Reshaping a minibinder for a DUF4160 domain-containing protein

The starting design is a helical minibinder of 93 residues that lays its first two helices against a DUF4160 domain-containing protein from Phascolarctobacterium.

Target: MKLPKYFLDKIAGYYLYYTKHCVIECMHAHASDRKLTEGGSAKFFVLEDGSTIIQNRGVLNDREILKIQKFIKLHYLEMYEKWAKDSEKGFYGENK

Starting design: NETREERKFRRFMKLIRLYMKLIRDEKASREEKRDAVRKLARVLERQAGKFPPKFKKEIEEAFDRFEEVMKEQGMDDEDLEELKRVKEEFESQ

This is the structural model for those sequences.
């Protein structure tokens, strides 16, 4: 089963993606390089203003985390376009 | 009960509203605003024509408001011209 990626290219060395069996959660992004375990991968919830809440840092360092958060802040609406096709949940903290 | 098409339209309109909020955000740089304008124009180009005719008026109003926001924010004439092209394409369907 192919995981839906937000973008083709890596950001800070990691793909950003979501999983379809987790789409009952609010909008989120996993960051992994395909070699990390689930616990070693990062997970971010995405808010309506493009800010993120880190659910799990995995093994990512502060610089990698910051780069990904800054990237999401700039691109989250493009990400939302993709997310909304697969999930009925919205941004983190929304009841809709 | 909201239909699948109505849900898609509501989310489409929300996406447009959020882009316009970003374009109007005083904390956003001019480059960030220009990028958002161009992304929203592409969203409209790709998706506006895929909705049933009952949504056409609301989509036209969104185009008009987007143009108003761009003029308010002093967007380049090149970007305003591109929006007009996308709107004309939408109206020709």
């Amino acid at each position: 089963m192919k995981l839906p990626k937000y973008f083709l290219d890596k950001i800070a060395g990691y793909y950003l993606y979501y999983t379809k069996h987790c789409v009952i959660e609010c909008m989120h992004a996993h960051a992994s390089d395909r070699k990390l375990t689930e616990g070693g991968s990062a997970k971010f919830f995405v808010l309506e203003d493009g800010s993120t809440i880190i659910q799990n840092r995995g093994v990512l360092n502060d610089r990698e985390i910051l780069k990904i958060q800054k990237f999401i802040k700039l691109h989250y609406l493009e990400m939302y376009e993709k997310w909304a096709k697969d999930s009925e949940k919205g941004f983190y903290g929304e009841n809709k | 009960n909201e239909t699948r098409e109505e849900r898609k339209f509501r989310r489409f309109m929300k996406l447009i509203r959020l882009y316009m909020k970003l374009i109007r955000d005083e904390k956003a740089s001019r480059e960030e605003k220009r990028d958002a304008v161009r992304k929203l124009a592409r969203v409209l180009e790709r998706q506006a024509g895929k909705f049933p005719p009952k949504f056409k008026k609301e989509i036209e109003e969104a185009f008009d408001r987007f143009e108003e926001v761009m003029k308010e924010q002093g967007m380049d004439d090149e970007d305003l011209e591109e929006l007009k092209r996308v709107k004309e394409e939408f109206e020709s369907q």

On binder helix 1, Leu15, Leu18 and Tyr19 gather around target Leu77, while Arg7, Arg11 and Lys14 reach the target's loop residues Glu88 and Glu94. From helix 2, Lys39 and Arg46 form salt bridges with target Glu78 and Glu81. All structures and binding changes here are computed, with nothing measured in a lab. Every swap is in the binder, and each mutant is compared with the running best, initially this design.

Does R11L + V43P + R46K make the binder stick better?

Result: No, predicted binding is far worse, and no reliable pose emerges. Leucine cannot repeat Arg11's hydrogen bonds to the target backbone, and proline may disrupt helix 2, but the swaps cannot be judged separately.

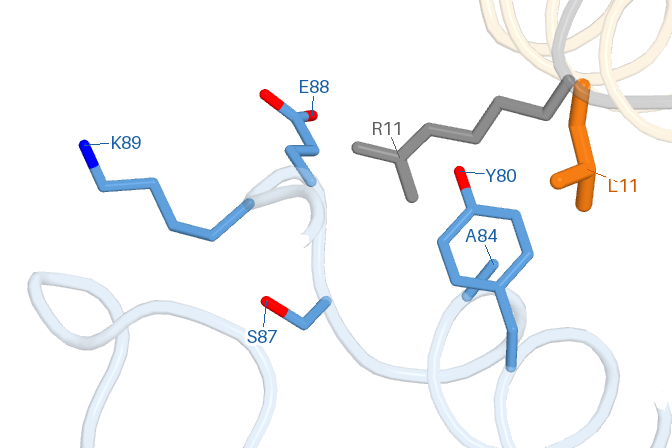
R11L near target Tyr80, Ala84 and Glu88, with the old side chain gray, the new one orange and target residues blue. Each close-up shows one of several predicted models, with close polar atoms joined by dashes; the text counts only contacts that most of the models share.

In what direction, if any, does L18V move binding?

Result: Sharply downward, the prediction says. Leu18 rests against target Glu48, Leu77 and Phe91, whereas the valine mutant cannot be placed with confidence. Valine branches close to the backbone, which may suit this helical site poorly.

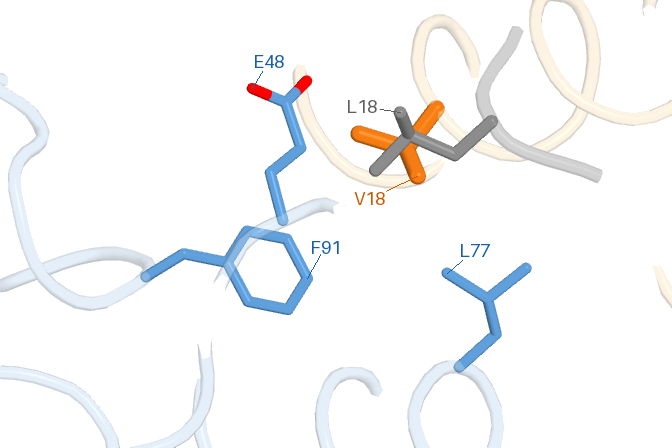
L18V beside target Glu48, Leu77 and Phe91.

Does R11N + Y19M + V43N make the association less stable?

Result: Yes, the modelled association is far less stable, with no dependable pose. Arg11's long reach and Tyr19's ring against target Leu77 disappear together, so the cause stays open.

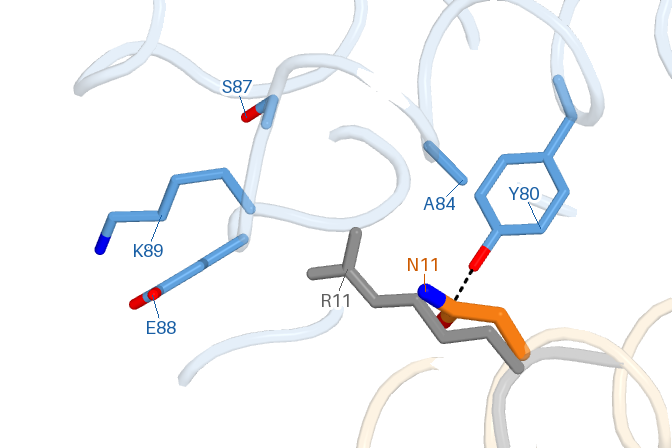
R11N near target Tyr80, Ala84 and Glu88.

Can K54R be regarded as beneficial for engaging the target?

Result: No, it is predicted to be inconsequential. This helix 3 position keeps its positive charge, and neither side chain makes lasting contact with the target.

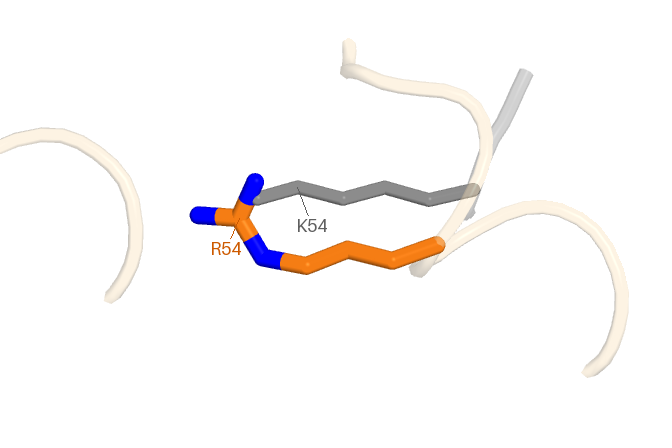
K54R, with no target residue close enough to draw.

How does L15V alter recognition of the target?

Result: Predicted recognition is about the same. Leucine spans target Leu77, Tyr80 and Glu81, while the shorter valine keeps only Tyr80. Gains elsewhere, including a hydrogen bond from binder Arg11 to the target's Lys89 backbone, may compensate. Leu15 stays.

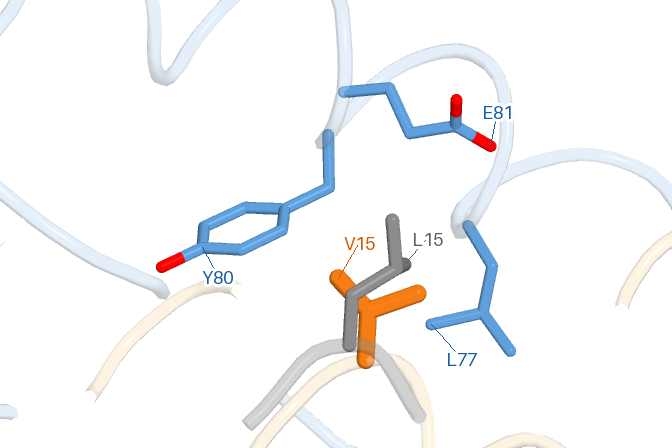
L15V beside target Leu77, Tyr80 and Glu81.

Does R11I give the binder a better grip?

Result: Yes, predicted binding improves, and this mutant becomes the running best. Arginine hydrogen-bonds to the backbone of target Ser87 and Glu88; isoleucine gives that up and nestles against Tyr80 and Ala84. Binder Lys14 also settles onto Tyr80. Covering the ring and the neighbouring methyl group with a nonpolar side chain of the right shape plausibly outweighs the lost bonds.

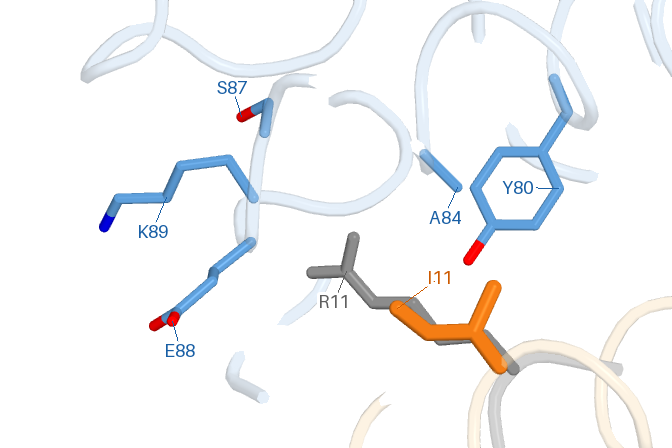
R11I near target Tyr80, Ala84 and Glu88.

Which way, if at all, does L15R shift binding?

Result: Steeply downward in the prediction. Arg15 gains a salt bridge to target Glu81 and a hydrogen bond to the Leu77 backbone, but leucine's packing on Leu77 goes, as does binder Arg46's bridge to Glu81. The new charge seems to compete with an existing one.

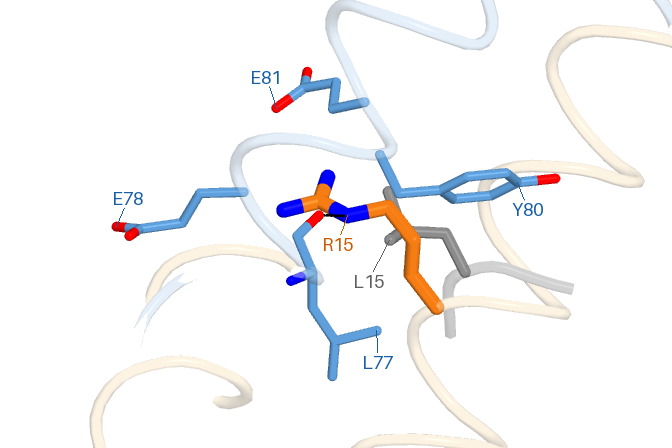
L15R beside target Leu77, Tyr80 and Glu81.

Does I11K + D35E + V86A destabilise the complex?

Result: Yes, the computed complex is less stable. Lys11 bonds to the target backbone and pairs with Glu88, but leaves Tyr80. The other two positions make no regular target contact, so the loss of isoleucine's packing is a likely, though unisolated, cause.

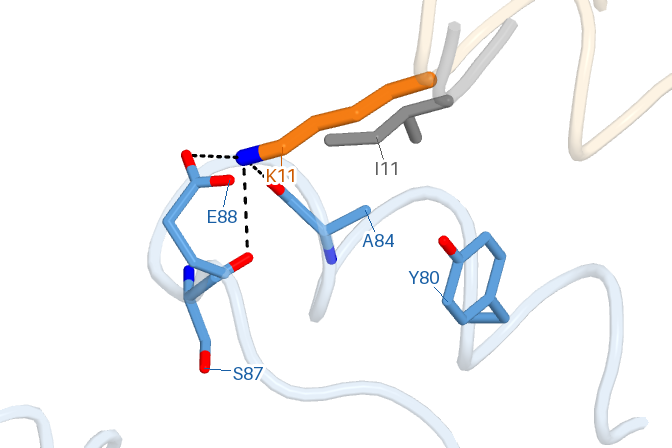
I11K near target Tyr80, Ala84, Ser87 and Glu88.

Is Y19F beneficial for target engagement?

Result: No, it is predicted to be highly detrimental. Both rings lie against target Leu77, and only a hydroxyl is removed. Binder Ile11 slips off target Tyr80, but the contacts do not explain so large a drop.

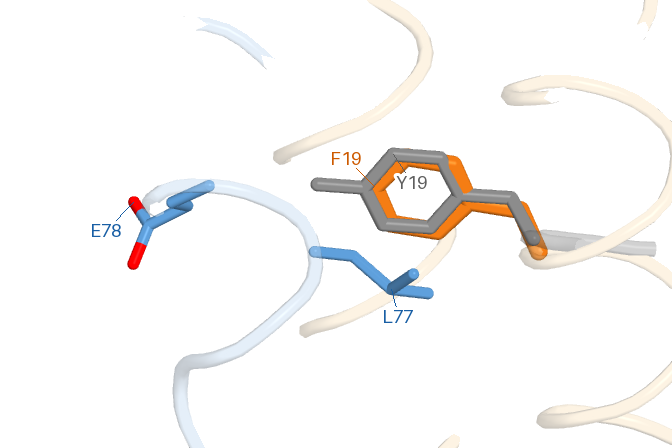
Y19F beside target Leu77 and Glu78.

What does L18Y do to recognition?

Result: Modelled recognition worsens greatly, leaving no trustworthy pose. A rigid ring may not fit where leucine sits among target Glu48, Leu77 and Phe91. Since the smaller valine also fares badly, size cannot be the whole story.

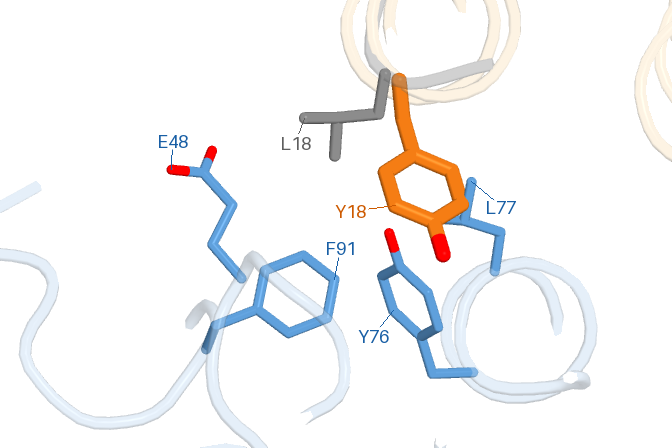
L18Y laid onto the earlier pose, near target Glu48, Leu77 and Phe91.

Does I11L help the binder hold on?

Result: No, predicted binding is far worse. Leucine keeps target Ala84 but loses Tyr80. The two side chains are isomers, so this site appears to need a shape that reaches the ring, beyond simple hydrophobicity.

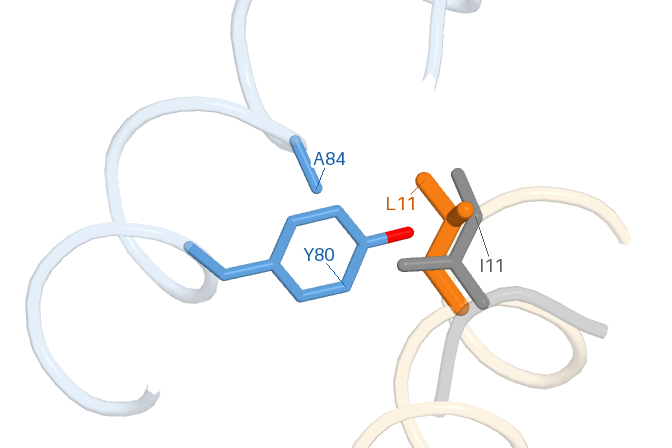
I11L beside target Tyr80 and Ala84.

Where does L18G + Q47N + E58Q take binding?

Result: Upward, by prediction, making this the running best. Gly18 only grazes target Tyr76 and Leu77, Asn47 drops glutamine's hydrogen bond to Glu81, and position 58 stays clear of the target. Meanwhile binder Leu15 gains target Tyr80, and Lys14 bonds to the target's Lys96 backbone. Removing the side chain at 18 may let helix 1 settle differently, though no swap can be credited alone.

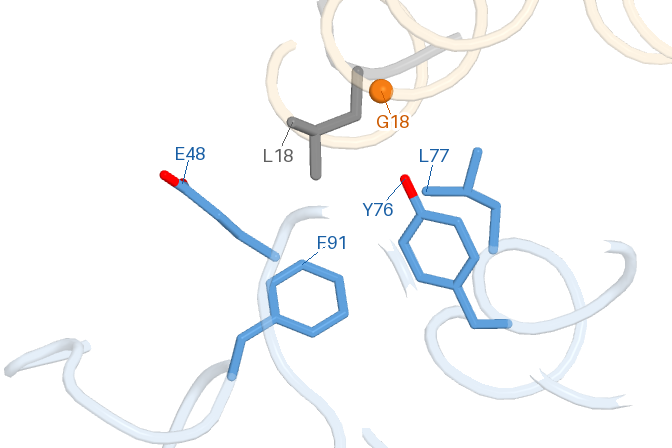
L18G near target Glu48, Tyr76, Leu77 and Phe91.

Does R7A + K14E + K39Q weaken the association?

Result: Yes, the predicted association is much weaker. Three positive charges leave an interface rich in target glutamates. Ala7 loses arginine's bonds to the target backbone, and the salt bridges from position 14 to target Glu94 and from 39 to Glu78 vanish. New hydrogen bonds from Glu14 and Gln39 apparently cannot compensate.

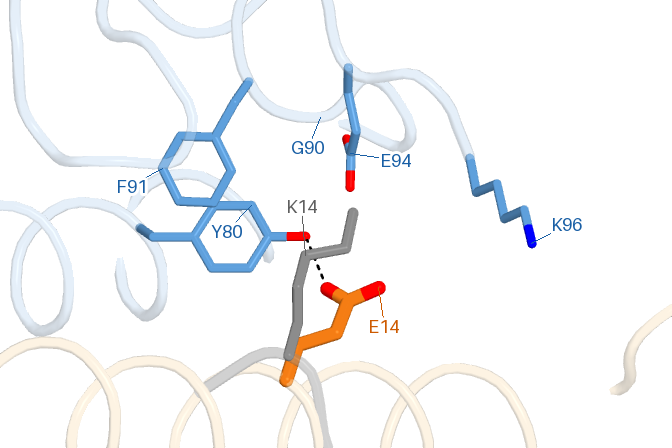
K14E near target Tyr80, Phe91, Glu94 and Lys96.

Does engagement benefit from K14V + E32M + R46H?

Result: No, computed engagement suffers badly. Val14 lies against target Tyr80 and Phe91 but cannot pair with Glu94, and His46 loses arginine's bridge to Glu81. Met32 touches target Leu74 as glutamate does. The missing charge pairs are the likeliest explanation.

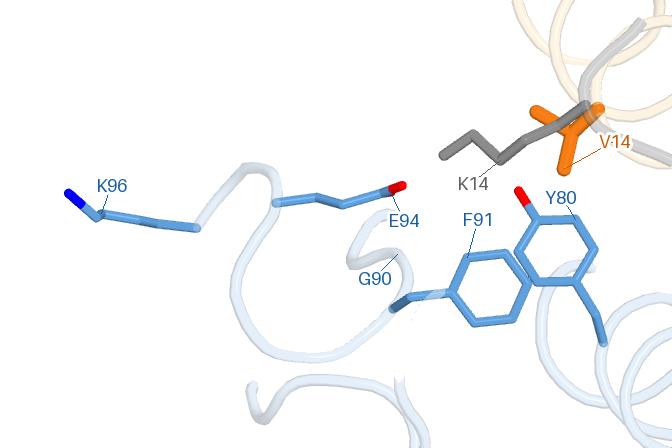
K14V near target Tyr80, Phe91, Glu94 and Lys96.

How does I11M + V43A + E67R change recognition?

Result: Predicted recognition improves, and this mutant takes over as the running best. The long, flexible methionine retains target Tyr80 and Ala84 and extends to Ser87 and Glu88. Position 43 still just brushes target Glu81, and 67 remains off the interface. Binder Lys14 gains a bridge to target Glu48, and Asn47 bonds to Glu81. Methionine's reach is an appealing explanation, but it is not tested alone.

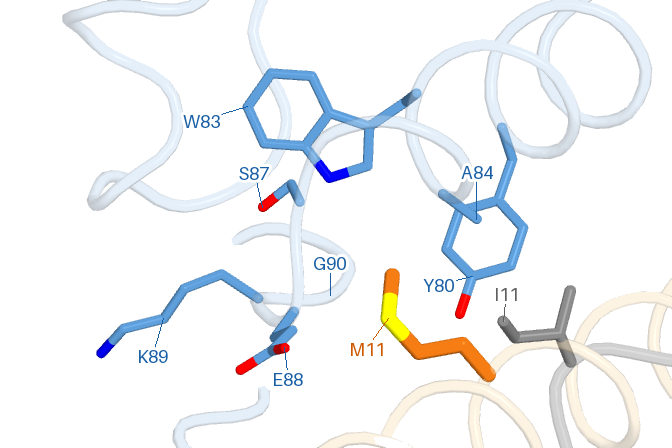
I11M near target Tyr80, Ala84, Ser87 and Glu88.

Does R10E + L15A + Y19M tighten binding?

Result: No, predicted binding is much worse, and the pose becomes uncertain. Binder Arg10 hardly meets the target, but Leu15 and Tyr19 both cover target Leu77. Changing them together may strip that patch.

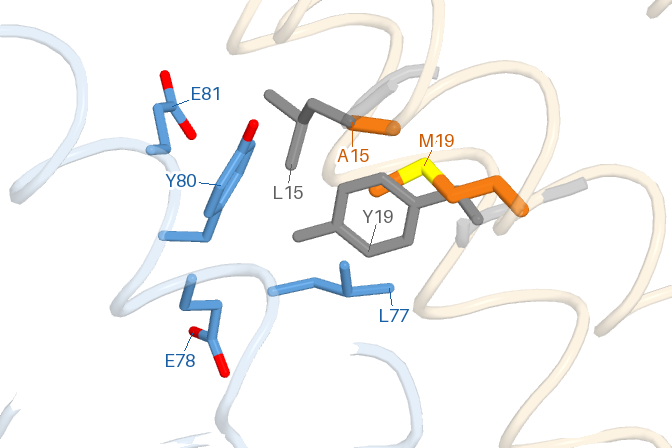
L15A and Y19M laid onto the earlier pose, near target Leu77, Tyr80 and Glu81.

In which direction, if any, does K14A push binding?

Result: Far downward, as modelled. Lysine bridges target Glu48 and Glu94 while its hydrocarbon stem lies along Phe91; alanine touches only Tyr80. This lone swap supports what the combined swaps at 14 suggest: the site favours a long, positive side chain.

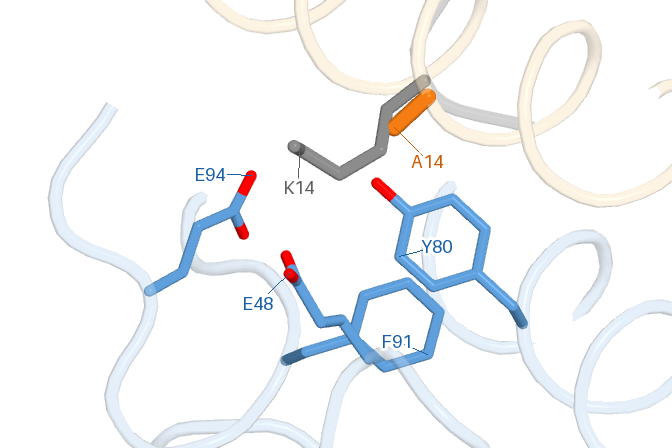
K14A near target Glu48, Tyr80, Phe91 and Glu94.

Is the complex less stable with R4K + G18W + A43N?

Result: Yes, it is predicted to be far less stable, with no credible pose. Tryptophan may crowd target Leu77 where glycine leaves room, echoing L18Y. Changes to Arg4, which pairs with target Glu88, and to Ala43 could also contribute.

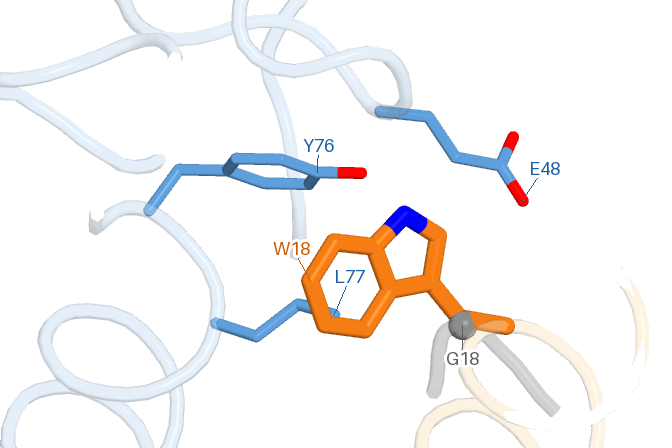
G18W laid onto the earlier pose, near target Glu48, Tyr76 and Leu77.

Can L15F be counted as beneficial?

Result: No, the prediction is strongly unfavourable and gives no settled pose. Leucine fits among target Leu77, Tyr80 and Glu81, where a broad, rigid ring may be too bulky.

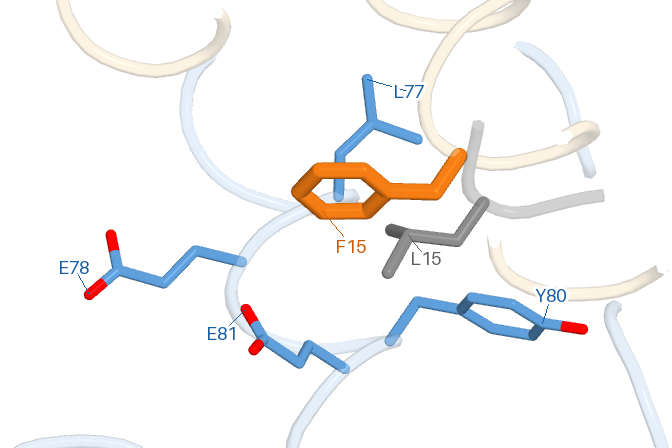
L15F beside target Leu77, Tyr80 and Glu81.

The best design overall carries R11M + L18G + V43A + Q47N + E58Q + E67R relative to the start. Its predicted binding is far better, and its interface is modelled with confidence.

Final design: NETREERKFRMFMKLIRGYMKLIRDEKASREEKRDAVRKLARALERNAGKFPPKFKKQIEEAFDRFREVMKEQGMDDEDLEELKRVKEEFESQ

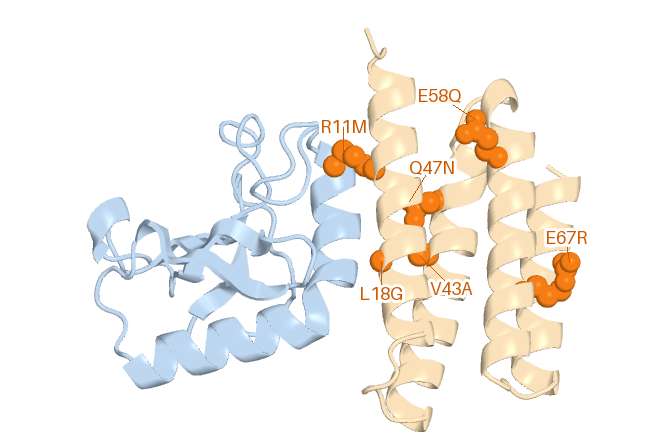
The final complex, with the target pale blue, the binder pale orange and the side chains that differ from the start as orange spheres.

For this target, the predictions favour a closely fitted nonpolar centre on binder helix 1. Position 11 does best with isoleucine or methionine, covering target Tyr80 and Ala84, and poorly with leucine. Position 15 suits leucine and tolerates valine in the starting design, but not arginine or phenylalanine. Tyr19 lies against target Leu77 along with Leu22, and even losing its hydroxyl is costly. Position 18 accepts leucine or, alongside other swaps, glycine; valine and aromatic rings are best avoided.

Around that centre, the predictions favour long, positive side chains facing the target's glutamates. The clearest case is Lys14, between target Glu48 and Glu94. Binder Arg4 and Arg7 pair with target Glu88, Lys39 with Glu78 and Arg46 with Glu81, though these are only ever changed in combination. Binder Lys8 and Asn47 add hydrogen bonds. Keep those charges at the rim, and avoid trading the central packing for an extra salt bridge.